Shaping a nanobody against a Toprim domain

This site on a Toprim domain-containing protein from Bacillota poses a mixed chemical problem. Its helices offer greasy side chains and polar amides, while the neighbouring loops carry charges of both signs. A binder has to cover the nonpolar surface while replacing the hydrogen bonds that polar groups give up on leaving water.

Target sequence: MRGSDKRYAFSLPANGDNTELHLFESAIDLLSYCTLAQLQGKDWRQVHLLSLAGIHGPAADKDESAIPVALLSYLNCYPQIQRLALHLDNDEPGRLAAAMIQQQLGQTYSTVNAPPARKDVNDDLMVYRKQREAASR

Starting nanobody (VHH): QVQLQESGGGLVQAGGSLRLSCAASGYDLIYYMMGWYRQAPGKEREFVAAILVGGKLKYADSVKGRFTISRDNAKNTVYLQMNSLKPEDTAVYYCAASRRLSSDPDYWGQGTQVTVSS

In silico complex, binder last:
């Protein structure tokens, strides 16, 4: 990818040649996932992480059922990816987006829908911290 | 807006080879799945080859083993290498770009004529 192209979305590529990609609606959710993973003793560097926000296709594109441009470009740059985990927001727009991604890509990729328990991954982080704090008393 | 321009068509004898090019402007092809279609006189447009999401390749049965689709992201260009050409490959060849797995691509090129003489 060209370093000056402003159309790239926020991402953290995996170390090595890992095949799993995790999708988030925003950079904040992505980073909250990393914090959750760290607190749970999991190595977030072993998977690819991508935020879908912040980039859109040209206005002339037909948008209904269209794969997000951030996702298309990332998968085209990392052809080793085989598995997608969807952590989009737990609301109607997020569920519809996750369903569309599974519909379009489920024949090509192994997909798992793993929405946050609350509205978004950042909310899940906040709940986890409170529970962990209460348990340590 | 994406604009697609095909080139490389022409007249070739059966058994010969041609390489078609599809240069894109207005947006990077890395954001699309890319494909080649063809339409012979009196027939419906038919699928030939595609680079799907993640670089996965798909070919029509009639061209498998003879045609190769490829992409050069630095040149923003897609190619169709056509070997062992047959008269039945005679058609107008179209490049297309899409963000959906459907038969209705977002953008089409103008087409380039390929004529295979016996």
């Amino acid at each position: 990818m060209r370093g000056s192209d402003k159309r790239y979305a926020f991402s953290l590529p995996a170390n090595g040649d890992n095949t799993e990609l995790h999708l988030f609606e925003s950079a904040i959710d992505l980073l909250s996932y990393c914090t959750l993973a760290q607190l749970q003793g999991k190595d977030w560097r072993q998977v690819h992480l991508l935020s879908l926000a912040g980039i859109h296709g040209p206005a002339a594109d037909k948008d209904e059922s269209a794969i997000p441009v951030a996702l298309l470009s990332y998968l085209n740059c990392y052809p080793q990816i085989q598995r997608l985990a969807l952590h989009l927001d737990n609301d109607e727009p997020g569920r519809l987006a996750a369903a569309m991604i599974q519909q379009q890509l489920g024949q090509t990729y192994s997909t798992v829908n793993a929405p946050p328990a609350r509205k978004d991954v950042n909310d899940d982080l906040m709940v986890y911290r409170k529970q962990r704090e209460a348990a340590s008393r | 807006q994406v604009q697609l321009q095909e080139s490389g068509g022409g007249l070739v004898q059966a058994g010969g080879s041609l390489r078609l090019s599809c240069a894109a402007s207005g947006y990077d092809l890395i954001y699309y799945m890319m494909g080649w279609y063809r339409q012979a006189p009196g027939k419906e447009r038919e699928f030939v080859a595609a680079i799907l999401v993640g670089g996965k390749l798909k070919y029509a049965d009639s061209v498998k083993g003879r045609f190769t689709i490829s992409r050069d992201n630095a040149k923003n260009t897609v190619y169709l290498q056509m070997n062992s050409l047959k008269p039945e490959d005679t058609a107008v060849y179209y490049c297309a770009a899409s963000r959906r797995l459907s038969s209705d691509p977002d953008y089409w090129g103008q087409g380039t004529q390929v004529t295979v003489s016996s």

Numbering is sequential along each chain, rather than by an antibody scheme. Every structure and every change in binding described here comes from computation, not measurement. Each step edits the working design, the best nanobody so far, and its edits are dropped unless said to be kept. Target residues are marked as such; all others belong to the binder.

1. What happens when Y31L in CDR1 joins R99W and L101H in CDR3? Predicted binding is far weaker. In the starting design, Y31 rests against target I55, V69 and S73, and L101 against target Q104. R99 forms salt bridges with target D61 and D63 and hydrogen-bonds to the backbone of target I67. Tryptophan cannot replace that charge, but the variant has no reliable pose and no single edit can be blamed.

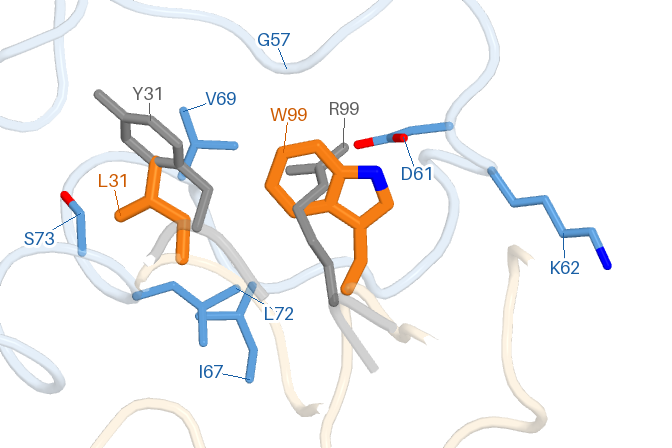
R99W and Y31L, overlaid on the earlier pose near target D61, I67, V69 and S73, with old side chains gray, new ones orange and target residues blue. Dashes in these pictures mark polar contacts in a single prediction; the text follows the consensus of the predictions, so the two can differ.

2. How does Y31R fare alone? Predicted affinity is much lower, and the binder cannot be placed with confidence. A flexible, charged chain probably suits the surface around target I55 and V69 less well than tyrosine's ring does.

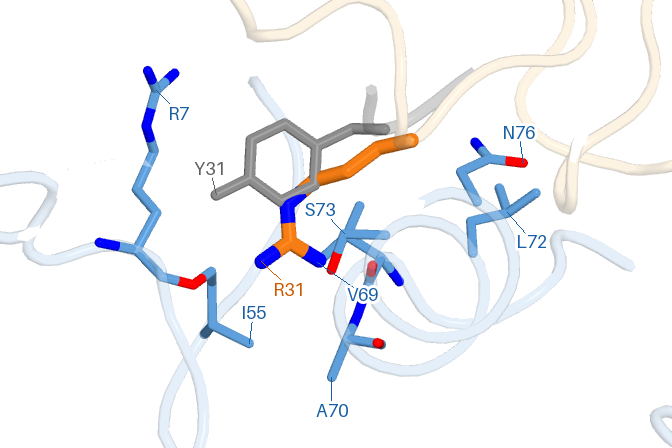
Y31R, overlaid on the earlier pose near target R7, I55, V69 and S73.

3. What does K56A in CDR2 do? Predicted binding is reduced. Lysine lies against target T108, whereas alanine makes no lasting contact, suggesting that reach matters here. Y27 and Y32 also lose contacts in CDR1.

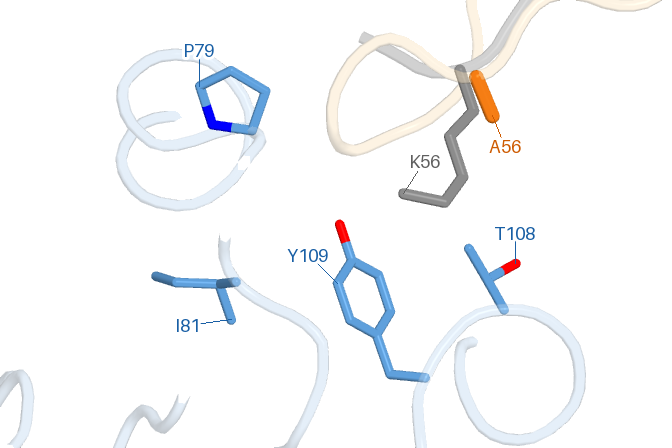
K56A beside target P79, I81, T108 and Y109.

4. What of Y27R, K56G and D106E, one in each CDR? The predicted effect is strongly negative, with no dependable pose. The edits remove the ring lying on target R7, G57 and P58, remove the side chain touching target T108, and leave an acid at a position near target D61. Their shares in the loss are unknown.

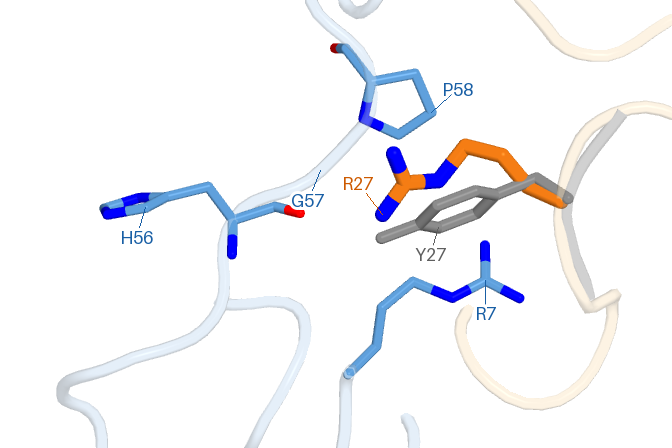
Y27R, overlaid on the earlier pose near target R7, H56, G57 and P58.

5. How does D28Y in CDR1 combine with G55Q and K56R in CDR2? Predicted binding is stronger, and all three edits are kept. Q55 lies against target N76 and P79 and hydrogen-bonds to the former's backbone, where glycine hardly reached. R56 retains the contact with target T108 and adds packing and a hydrogen bond with target Y109. Y28 has no steady partner, but replaces an acid close to target D5. Both added contact and reduced repulsion may contribute.

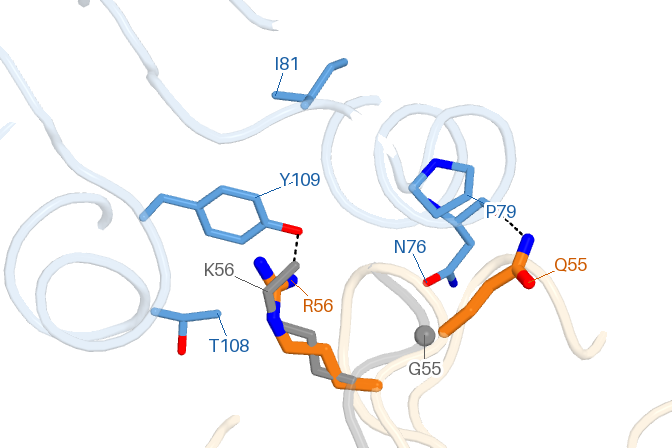
K56R and G55Q beside target N76, P79, T108 and Y109.

6. Do Y28D, I30A and L101Y make a difference? Predicted binding is essentially unchanged, so the working design stands. A30 keeps the backbone hydrogen bond to target N76 but gives up isoleucine's packing there and on target S73. Y101 gains contact with target I67, while position 28 stays unengaged. Gains and losses may cancel.

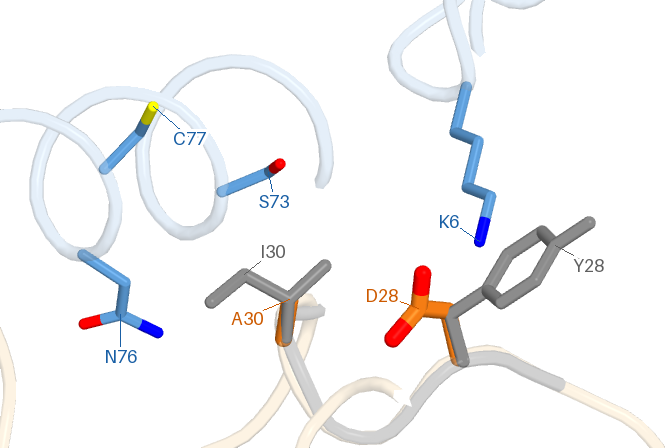
I30A and Y28D beside target K6, S73, N76 and C77.

7. What follows from M33F in CDR1, G54L in CDR2 and D106K in CDR3? Predicted affinity is far lower. Yet each new residue gains something: F33 meets target I67 and L72, L54 meets target P79, and K106 hydrogen-bonds to the backbone of target A60. Meanwhile, V53 loses its packing against target L72, L105 and Y109, which may outweigh those additions.

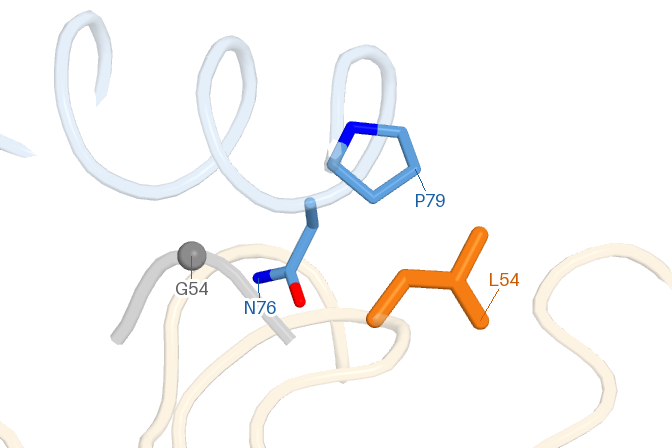
G54L near target N76 and P79, with the old binder overlaid on the new pose.

8. And if Y28D and L101Y come with M33G? Predicted binding is weaker. Neither D28 nor G33 holds a contact, and the binder shifts: Y101 meets target L72 and N76 rather than Q104, while Y27 and I30 lose packing. Methionine only grazed the target, so it may serve to support the binder's loops.

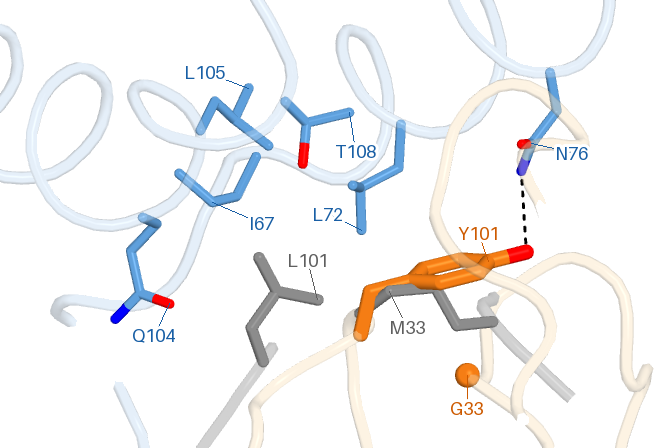
L101Y and M33G beside target I67, L72, N76 and Q104.

9. Where do Y27H, R56H and L101N lead? Predicted binding is sharply reduced. H27 loses tyrosine's hold on target G57 and P58, and H56 reaches target T108 but no longer Y109. N101 adds a hydrogen bond to the backbone of target Q104, apparently too little to compensate.

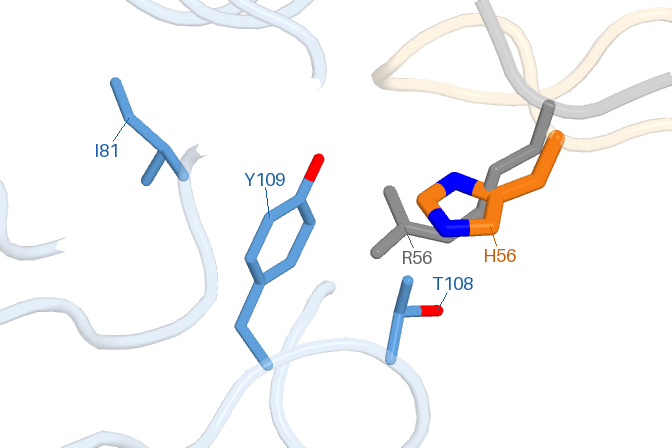
R56H beside target I81, T108 and Y109.

10. What comes of I30Y, G54A and R99N? Predicted binding is much weaker, and the pose is uncertain. Positions 30 and 54, whose backbones hydrogen-bond to target N76, both grow and might crowd it. Asparagine also lacks R99's charge for target D61 and its long chain for covering target A66, V69 and L72.

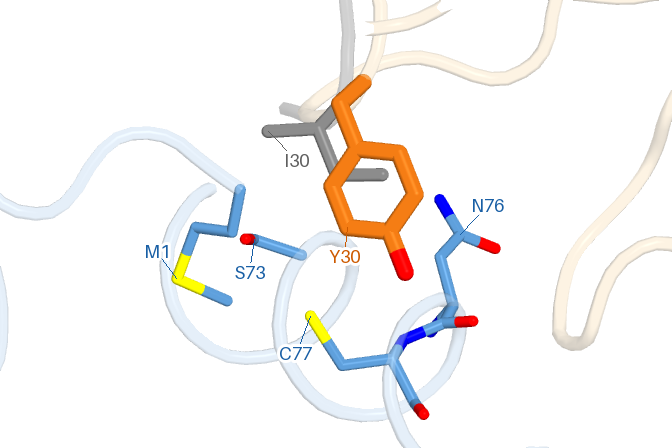
I30Y beside target S73, N76 and C77.

11. How about Y27S and Q55N, with R100E in CDR3? The predicted effect is large and negative. S27 loses the packing on target G57 and P58, and N55 keeps its hydrogen bond but not its packing. E100 hydrogen-bonds to target S65 but brings negative charge near target D63. That repulsion may help explain why Y32 and R99 lose their bonds to target D61.

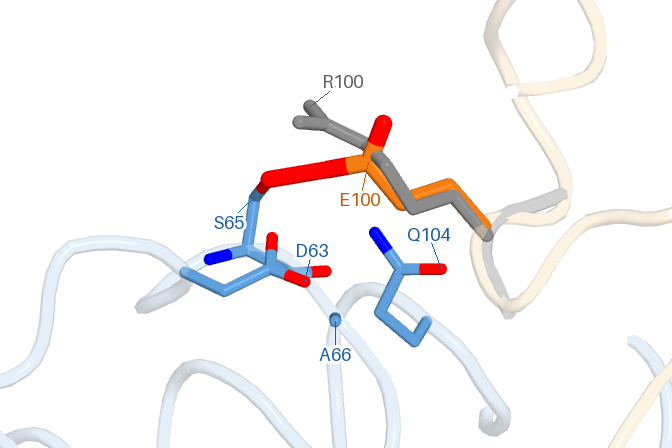
R100E beside target D63, S65, A66 and Q104.

12. What does Y31H do by itself? Predicted binding is improved, and the edit is kept. Histidine stays against target V69, gives up target S73, and gains both packing on target R7 and a hydrogen bond to its backbone. Set beside Y31R, this suggests that a compact polar ring fits here, and that hydrogen-bonding ability alone is not enough.

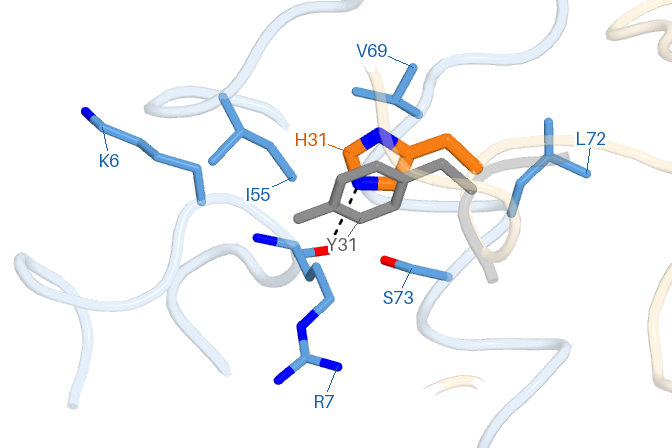
Y31H beside target R7, I55, V69 and S73.

13. Does S103G in CDR3 matter? Predicted affinity is about the same, and the working design keeps its serine. Neither residue makes a steady target contact, so the interface seems to have little at stake.

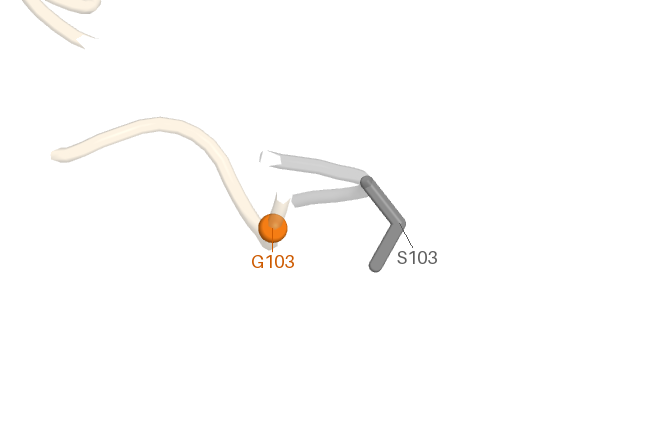
S103G, with no target residue close enough to be drawn.

14. What is the effect of Y32F, G54Y and L101D? Predicted binding is greatly reduced, with no trustworthy pose to explain why. Phenylalanine lacks the hydroxyl that Y32 offers target D61. Added bulk at 54, beside target N76, or new charge at 101, beside target Q104, could also be costly.

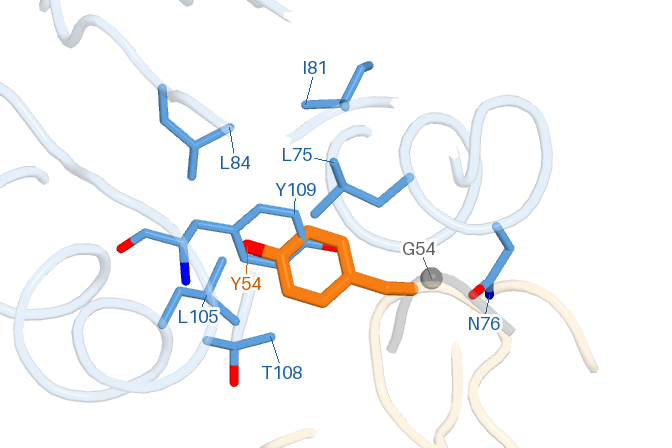
G54Y, overlaid on the earlier pose near target L75, N76, I81 and Y109.

15. How do Y28E, H31V and R99W turn out? Predicted affinity is much lower. E28 gains a salt bridge with target R7, but V31 loses histidine's hydrogen bond to that residue. W99 rests on target A59 and A66 without arginine's bonds to target D61 and I67, and the binder shifts. One new charge pair seems a poor exchange for that network.

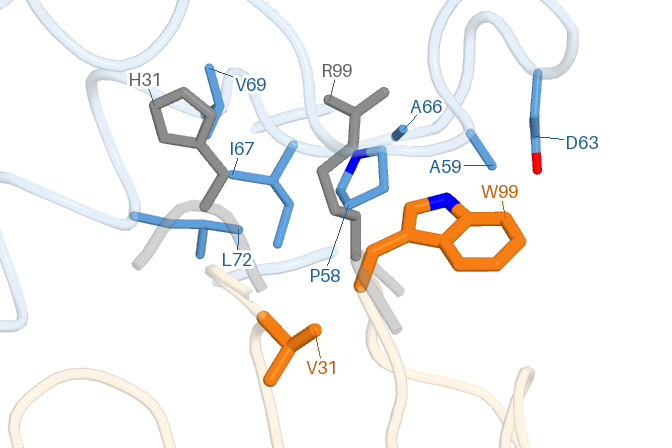
R99W and H31V beside target A59, A66, I67, V69 and L72.

16. What if L101Y comes with L29V and M34N in CDR1? The predicted effect is positive, and all three edits are kept. Y101 preserves the backbone hydrogen bond to target Q104 and adds packing on target I67. Positions 29 and 34 make no steady target contact before or after, though they might shape the loop. L101Y brought no net gain with other edits in steps 6 and 8, so it cannot take sole credit.

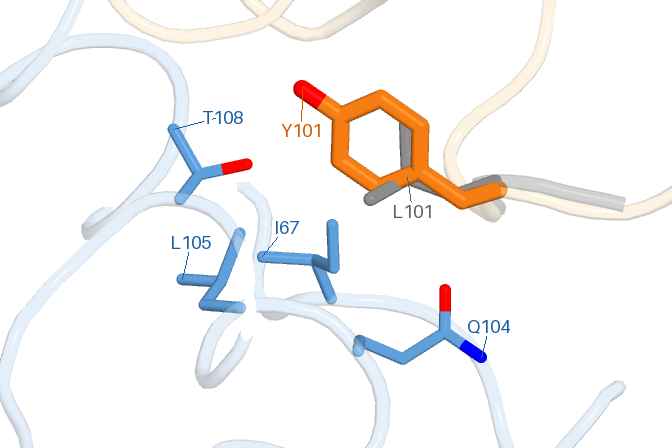
L101Y beside target I67, Q104, L105 and T108.

17. How do Y28A and I30L fare with L52T in CDR2? Predicted binding is far weaker, and no reliable pose emerges. In the working design, Y28 now lies against target K6 and R7, I30 fits against target R7, Y8 and S73, and L52 just brushes target N76. Losing the ring or moving isoleucine's branch could loosen CDR1, but neither edit is isolated.

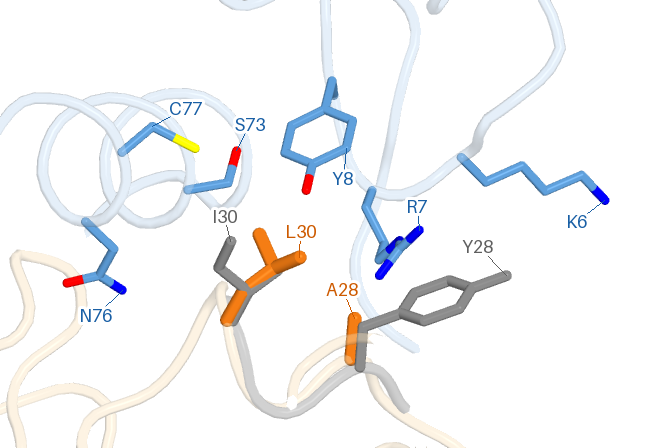
I30L and Y28A, overlaid on the earlier pose near target K6, R7, Y8, S73 and N76.

The best design overall carries D28Y, L29V, Y31H, M34N, G55Q, K56R and L101Y. Its predicted binding is far stronger than the starting design's, and its interface is modelled with confidence.

Final sequence: QVQLQESGGGLVQAGGSLRLSCAASGYYVIHYMNGWYRQAPGKEREFVAAILVGQRLKYADSVKGRFTISRDNAKNTVYLQMNSLKPEDTAVYYCAASRRYSSDPDYWGQGTQVTVSS

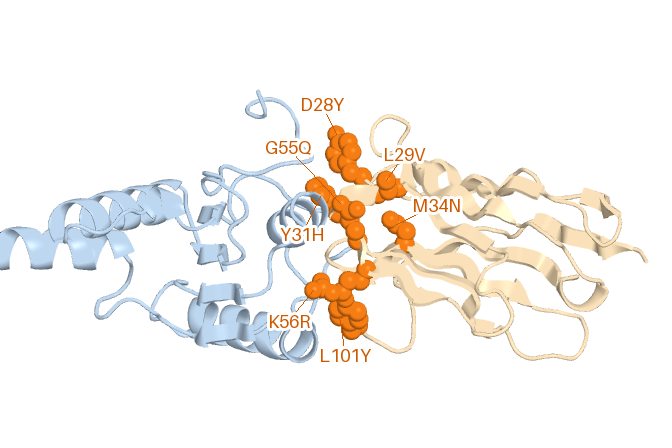
The final complex, with the target pale blue, the binder pale orange and side chains that differ from the start as orange spheres.

In CDR1, the predictions favor rings: Y27 on target P58, Y28 on target K6 and R7, compact H31 against target R7 and V69, and Y32 hydrogen-bonding to target D61. In CDR2, they favor nonpolar V53 against target L72, L75, L105 and Y109, followed by tiny G54 and the long polar chains of Q55 and R56. I30, G54 and Q55 all hydrogen-bond with target N76. In CDR3, they favor R99 and R100 opposite target D61 and D63, with Y101 on target I67.

The predictions argue against arginine at 31 and against trimming 56 to alanine. Less certainly, because the edits came in groups, they discourage enlarging G54, replacing Y27 or R99, putting an acid at 100, and gaining new contacts at the expense of V53's hydrophobic patch.